The target was ferrous iron transport protein A.

Target sequence: MMISLADLEEGEKARIVSIRGGFGFVRNLRARGIREEKIVEIVAKHPLRGPVVISIDGREMSIGRGMAEKIFVERI

Starting antibody Fv, with heavy chain (HC) and light chain (LC) each numbered sequentially: VH: QITLKESGPTLVKPTQTLTLTCTVSGFSLTDYDVHWIRQPPGKALEWLGVISTDGNAGYNAAFMSRLTITKDNSKNQVVLTMNNMDPVDTATYYCARALDGGMVFDYWGQGTLVTVSS VL: DIQMTQSPSSLSASVGDRVTITCKASQDVLIYVAWYQQKPGKAPKLLIYDTSKRHTGVPDRFSGSGYGTDFTFTISSLQPEDIATYFCQQDRDPPLTFGQGTKLEIK

All structures and effects described here are computational predictions, with no experimental test behind them.

## Candidate 1

HC Ser52→Asn/Gly102→Gln sharply decreased predicted affinity, and the starting design remained the baseline. HC Ser52 had lightly touched target Phe23 and Gly24, and HC Gly102 had bordered target Gly21 and Gly22. No reliable pose emerged. Either larger side chain may have crowded this stretch, but their effects were not separated.

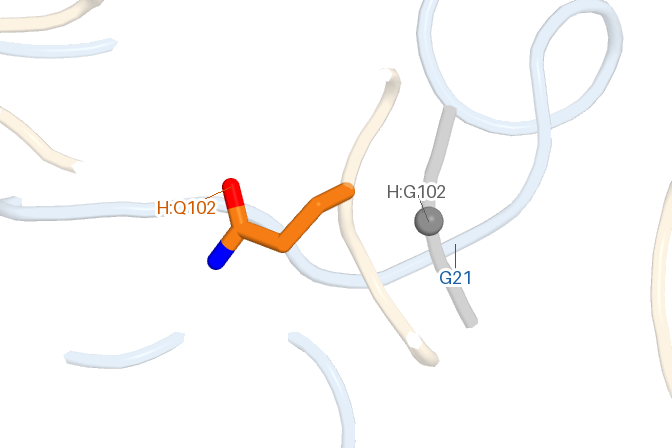
HC Gly102→Gln near target Gly21, with the old side chain in gray, the new one in orange and the target in blue. These views use one predicted model apiece and draw its polar contacts as dashes; a bond that most other predictions lack is treated as absent in the text.

## Candidate 2

Predicted affinity was essentially unchanged by HC Ala57→Thr, which was not retained. Alanine had grazed target Arg27, and threonine added only a marginal contact with target Phe23. The position seemed too peripheral for a modest enlargement to matter.

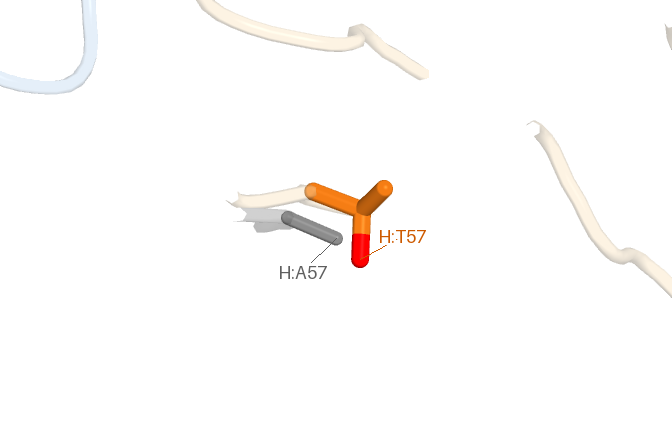
HC Ala57→Thr, with no target residue near enough to be drawn.

## Candidate 3

The calculation disfavored HC Met103→Glu, and it was dropped. This CDR-H3 methionine had rested against target Gly22 and Phe23, whereas the variant could not be placed with confidence. A carboxylate is costly to remove from water and probably found no compensating charge there.

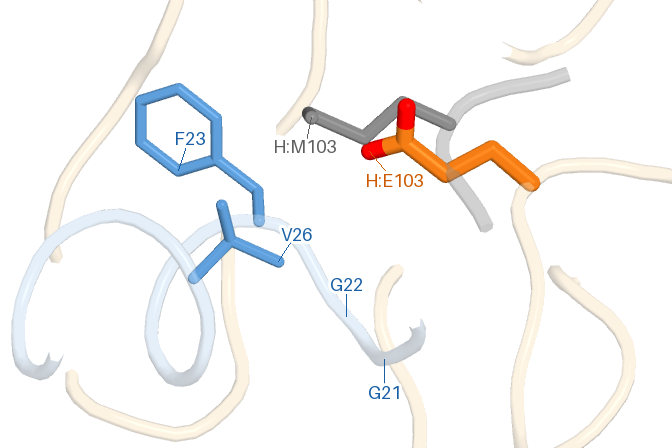
HC Met103→Glu beside target Gly21, Gly22, Phe23 and Val26.

## Candidate 4

HC Asp33→Met with LC Leu30→Arg/Arg92→Lys was strongly disfavored by the calculation and was discarded. HC Asp33 had hydrogen-bonded to the backbone of target Phe23, LC Leu30 had lain against target Glu36, and the LC Arg92 backbone had bonded to target Arg30. The new pose was uncertain. Methionine cannot reproduce aspartate's hydrogen bond, a plausible cause that was not isolated.

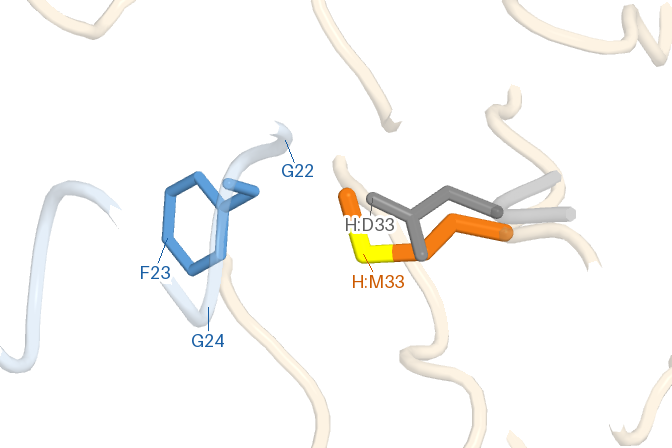
HC Asp33→Met overlaid on the baseline pose, near target Gly22, Phe23 and Gly24.

## Candidate 5

With HC Ser52→Ala and LC Asp93→Arg, predicted affinity increased, and this candidate became the baseline. HC Ala52 packed against target Phe23, which serine had only brushed. The charge reversal at LC 93 exchanged a salt bridge to target Arg30 for one to target Glu36.

The pose also shifted. LC Tyr32 gained a hydrogen bond to target Ser18 and packing against target Arg20, which also bonded to the LC Asp91 backbone. Hydrogen bonds from HC Gly101 to target Gly21 and from LC Tyr32 to target Ile19 disappeared, as did LC Leu30 packing on target Glu36. The gain could not be assigned to either substitution alone.

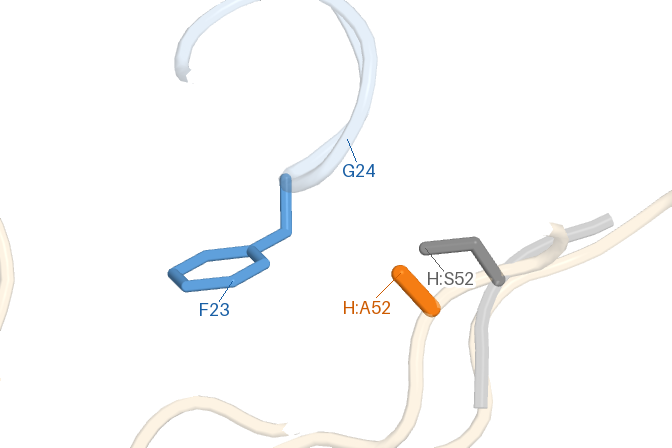
HC Ser52→Ala beside target Phe23 and Gly24.

## Candidate 6

Combining HC Asn56→Leu/Gly101→Glu with LC Leu30→Phe decreased predicted affinity, so the baseline stood. The HC Glu101 backbone bonded to target Arg20, and LC Phe30 packed against target Val17, but HC 56 loosened its contact with target Arg27. Target Phe23 traded packing with HC Ala52 for LC Pro94.

Polar losses may have outweighed the gains. LC Asp91 lost its backbone bond to target Arg20, LC Arg92 lost a salt bridge to target Glu36, and LC Arg93 approached the similarly charged target Arg30.

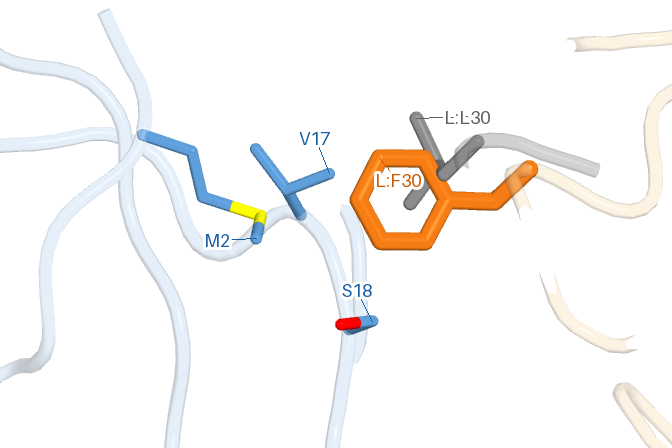
LC Leu30→Phe near target Met2, Val17 and Ser18.

## Candidate 7

HC Gly58→Tyr caused a large decrease in predicted affinity and was rejected. The glycine had sat at the edge of target Phe23, and no dependable complex was obtained with tyrosine. There was probably too little room for another aromatic ring.

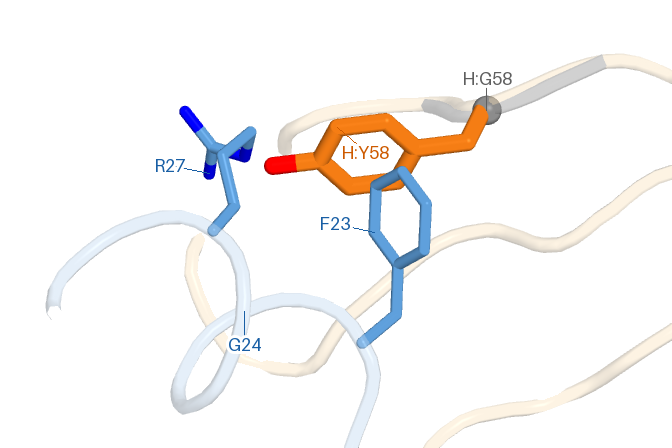
HC Gly58→Tyr overlaid on the baseline pose, near target Phe23, Gly24 and Arg27.

## Candidate 8

The pairing of HC Gly101→His with LC Asp91→Glu was disfavored by the calculation and not kept. HC His101 gained a backbone hydrogen bond to target Arg20, while LC Glu91 kept the salt bridge to that arginine but lost its own backbone bond. HC Ala52 packing on target Phe23 was also lost. Conserving the charge apparently did not preserve the geometry.

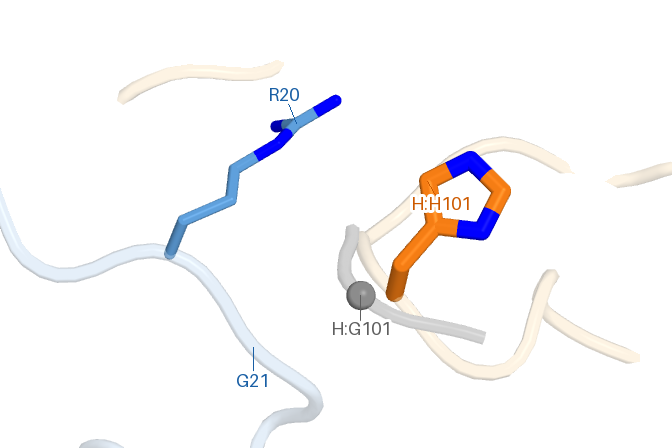
HC Gly101→His beside target Arg20 and Gly21.

## Candidate 9

HC Asp54→Ser with LC Leu30→Ile decreased predicted affinity steeply, leaving the baseline in place. HC Asp54 had only skimmed target Gly24, and LC Leu30 had made faint contact with target Met2, Val17 and Ser18. The variant had no reliable pose, and these slight contacts did not explain so large an effect.

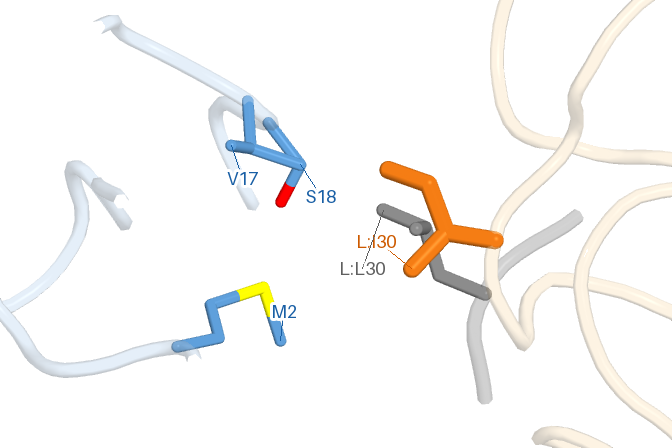
LC Leu30→Ile near target Met2, Val17 and Ser18.

## Candidate 10

HC Gly101→Ala/Gly102→Lys plus LC Asp50→Tyr was heavily disfavored by the calculation and set aside. Both glycines had bordered target Arg20 and Gly21, and LC Asp50 had formed a salt bridge with that arginine. Although the new arrangement was unresolved, removing an acid while adding a lysine likely made the site less hospitable to a positive charge.

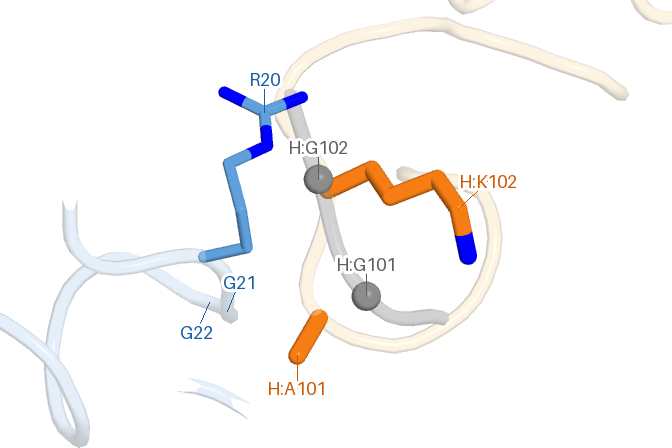
HC Gly101→Ala/Gly102→Lys overlaid on the baseline pose, near target Arg20, Gly21 and Gly22.

## Candidate 11

After HC Asp54→Asn/Asn56→Pro and LC Arg92→Lys, predicted affinity decreased, and none was retained. HC Asn54 stayed peripheral, and HC Pro56 preserved packing against target Arg27. LC Lys92, however, lost arginine's hydrogen bond to the target Val17 backbone and its salt bridge to target Glu36. The LC Arg93 bridge and HC Ala52 packing also disappeared. Lysine's single amino group may have been unable to span partners as arginine's broad guanidinium did.

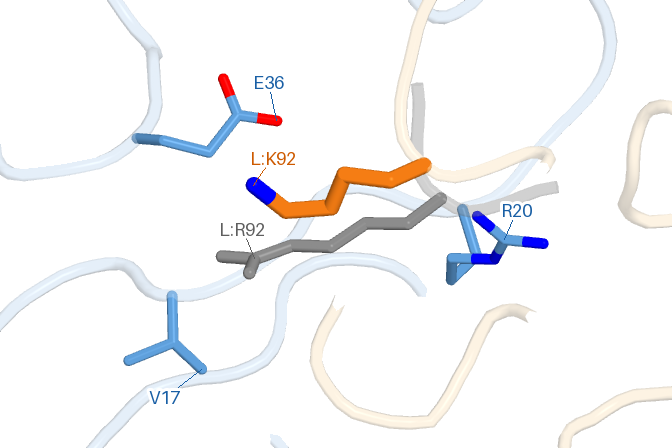
LC Arg92→Lys near target Val17, Arg20 and Glu36.

## Candidate 12

HC Asp54→Gln with LC Arg92→Ser/Arg93→His greatly decreased predicted affinity, and the baseline was kept. HC Asp54 had made little contact, but both LC arginines had paired with target Glu36, and LC Arg92 had also bonded to target Val17. No credible pose resulted, plausibly because neither serine nor a mostly neutral histidine could replace those charges.

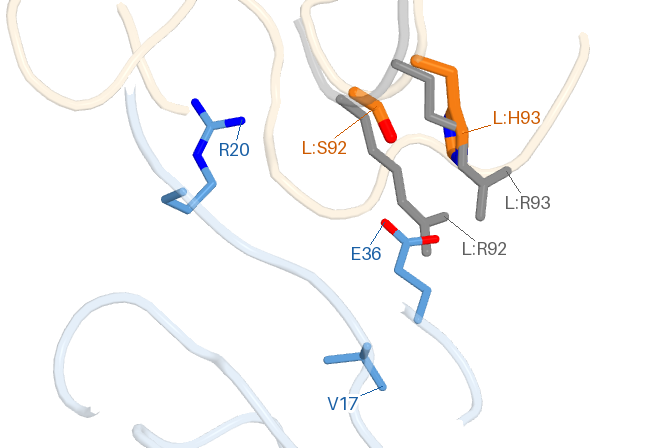
LC Arg92→Ser/Arg93→His overlaid on the baseline pose, near target Val17, Arg20 and Glu36.

## Candidate 13

On its own, HC Ala52→Tyr was strongly disfavored by the calculation and was discarded. Alanine's methyl group had fitted against target Phe23, whereas the tyrosine variant could not be positioned reliably. The site appeared to need a small side chain.

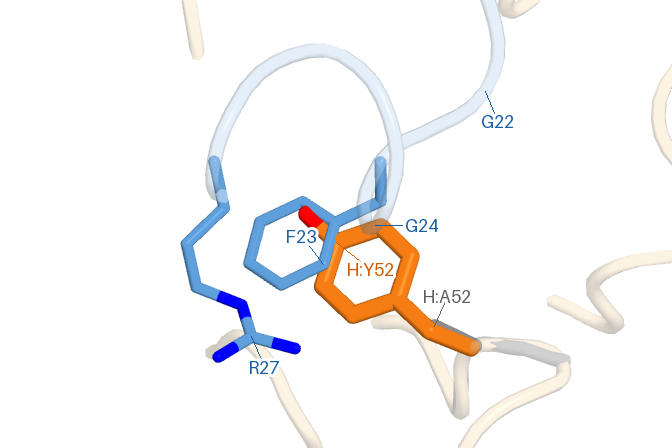
HC Ala52→Tyr overlaid on the baseline pose, near target Gly22, Phe23, Gly24 and Arg27.

## Candidate 14

For HC Val50→Phe, predicted affinity decreased sharply, so valine stayed. It had already been in close contact with target Phe23, and the replacement gave no trustworthy pose. Since both side chains are hydrophobic, size or shape was the likely problem.

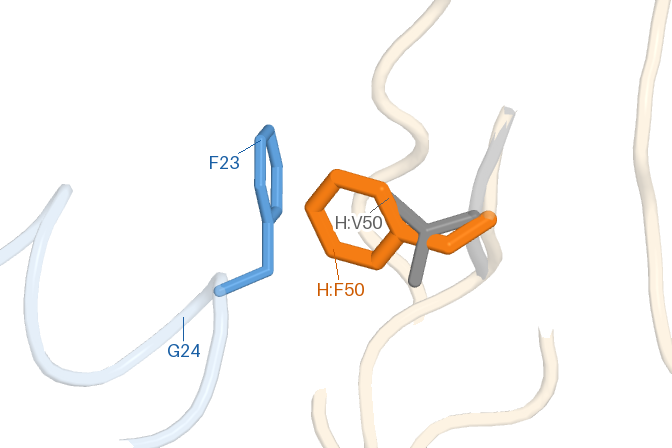
HC Val50→Phe overlaid on the baseline pose, near target Phe23 and Gly24.

## Candidate 15

HC Val50→Tyr/Gly58→Asn with LC Tyr32→Phe produced a large decrease in predicted affinity and was not adopted. Both HC substitutions added bulk beside target Phe23. LC Tyr32 had packed against target Ser18 and Arg20 and hydrogen-bonded to the serine, and phenylalanine lacks its hydroxyl. With the pose uncertain, crowding and a lost bond were both possible causes.

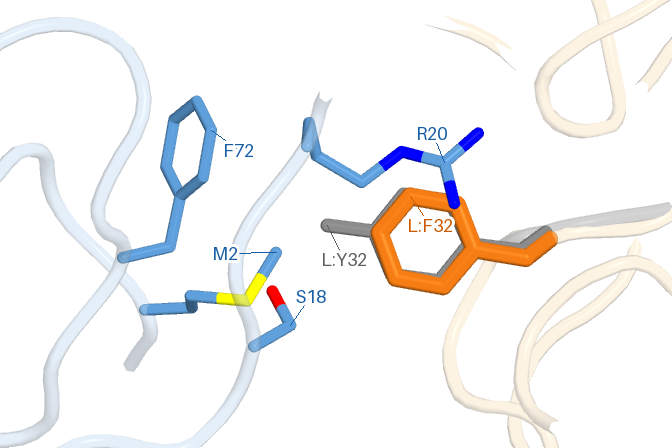
LC Tyr32→Phe overlaid on the baseline pose, near target Met2, Ser18, Arg20 and Phe72.

## Candidate 16

HC Asp33→Ser/Gly58→Leu with LC Tyr32→Phe was heavily disfavored by the calculation, and the baseline held. The substitutions removed the carboxylate bonded to the target Phe23 backbone, enlarged a neighbor of that ring and deleted a hydroxyl near target Ser18. No reliable complex was modelled, and any of the three could have contributed.

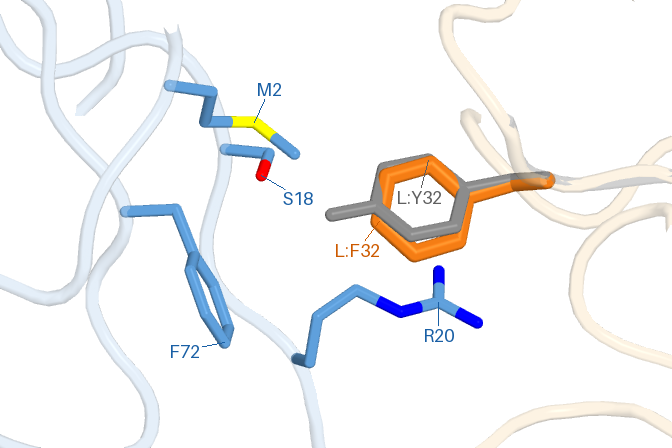
LC Tyr32→Phe placed on the baseline pose, with target Met2, Ser18, Arg20 and Phe72.

## Candidate 17

LC Tyr32→Trp greatly increased predicted affinity and entered the baseline. Tryptophan kept a hydrogen bond to target Ser18 and packing against target Arg20. It no longer packed on the serine but reached target Met2 and Phe72, while LC Leu30 and Ile31 also settled against that methionine. The larger indole probably covered more hydrophobic surface while still offering a hydrogen-bond donor.

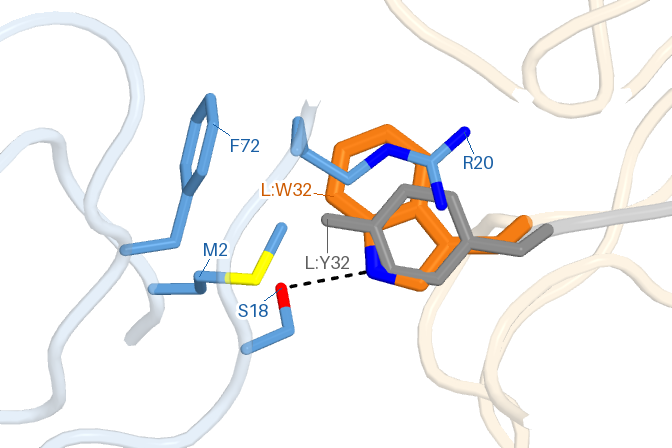
LC Tyr32→Trp among target Met2, Ser18, Arg20 and Phe72.

## Candidate 18

HC Ala52→Ser/Gly102→Thr/Met103→Gln was favored by the calculation and carried forward. HC Ser52 maintained packing against target Phe23, and HC Thr102 packed against target Arg20, which glycine had only grazed. HC Gln103 exchanged methionine's packing on target Phe23 for contact with target Gly22 and a hydrogen bond to the target Gly21 backbone. A neutral amide may suit this loop better than the glutamate of candidate 3, although no substitution here was isolated.

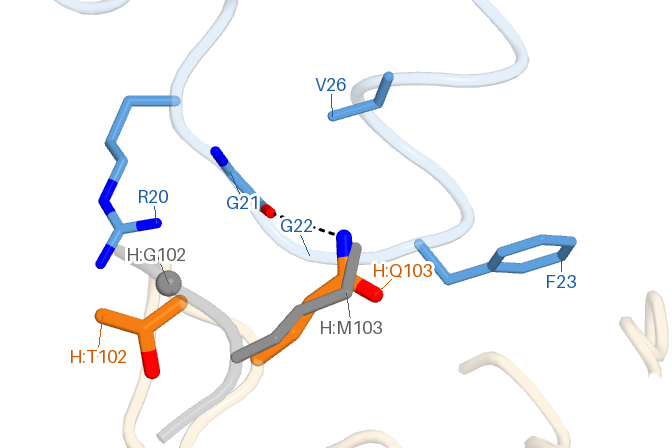
HC Gly102→Thr/Met103→Gln near target Arg20, Gly21, Gly22, Phe23 and Val26.

## Final design and interface preferences

Candidate 18 was the best overall, with predicted affinity far above that of the starting design and a confidently modelled interface. It carried HC Gly102→Thr/Met103→Gln and LC Tyr32→Trp/Asp93→Arg, with HC 52 back at serine.

Final sequence: VH: QITLKESGPTLVKPTQTLTLTCTVSGFSLTDYDVHWIRQPPGKALEWLGVISTDGNAGYNAAFMSRLTITKDNSKNQVVLTMNNMDPVDTATYYCARALDGTQVFDYWGQGTLVTVSS VL: DIQMTQSPSSLSASVGDRVTITCKASQDVLIWVAWYQQKPGKAPKLLIYDTSKRHTGVPDRFSGSGYGTDFTFTISSLQPEDIATYFCQQDRRPPLTFGQGTKLEIK

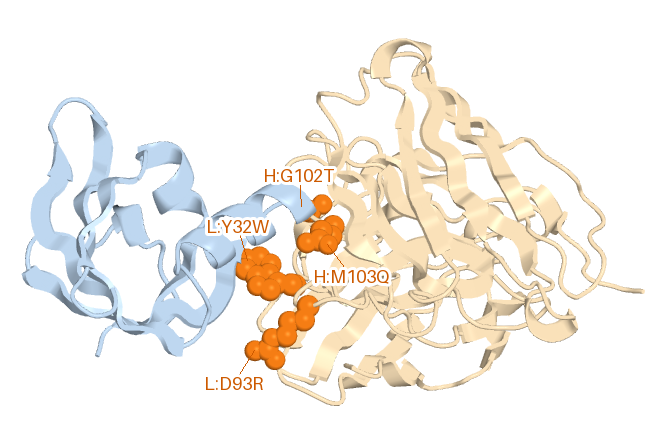
The final complex, with the target in pale blue, the binder in pale orange and side chains differing from the start as orange spheres.

Around target Phe23, the predictions favored compact residues: valine at HC 50, alanine or serine at HC 52 and glycine at HC 58, with HC Asp33 bonding to the target backbone. Along target Arg20 to Gly22, the preferred combination placed threonine at HC 102 and an uncharged glutamine at HC 103, while LC Asp50 and Asp91 paired with the arginine. Arginines at LC 92 and 93 complemented target Glu36. The clearest single gain came from tryptophan at LC 32, which joined packing on target Met2, Arg20 and Phe72 with a hydrogen bond to target Ser18.

The predictions disfavored aromatic bulk at HC 50, 52 or 58 and a negative charge at HC 103. On the less direct evidence of combined substitutions, they also argued against replacing HC Asp33, the aspartates facing target Arg20 or the arginines facing target Glu36, even where the replacement kept the charge.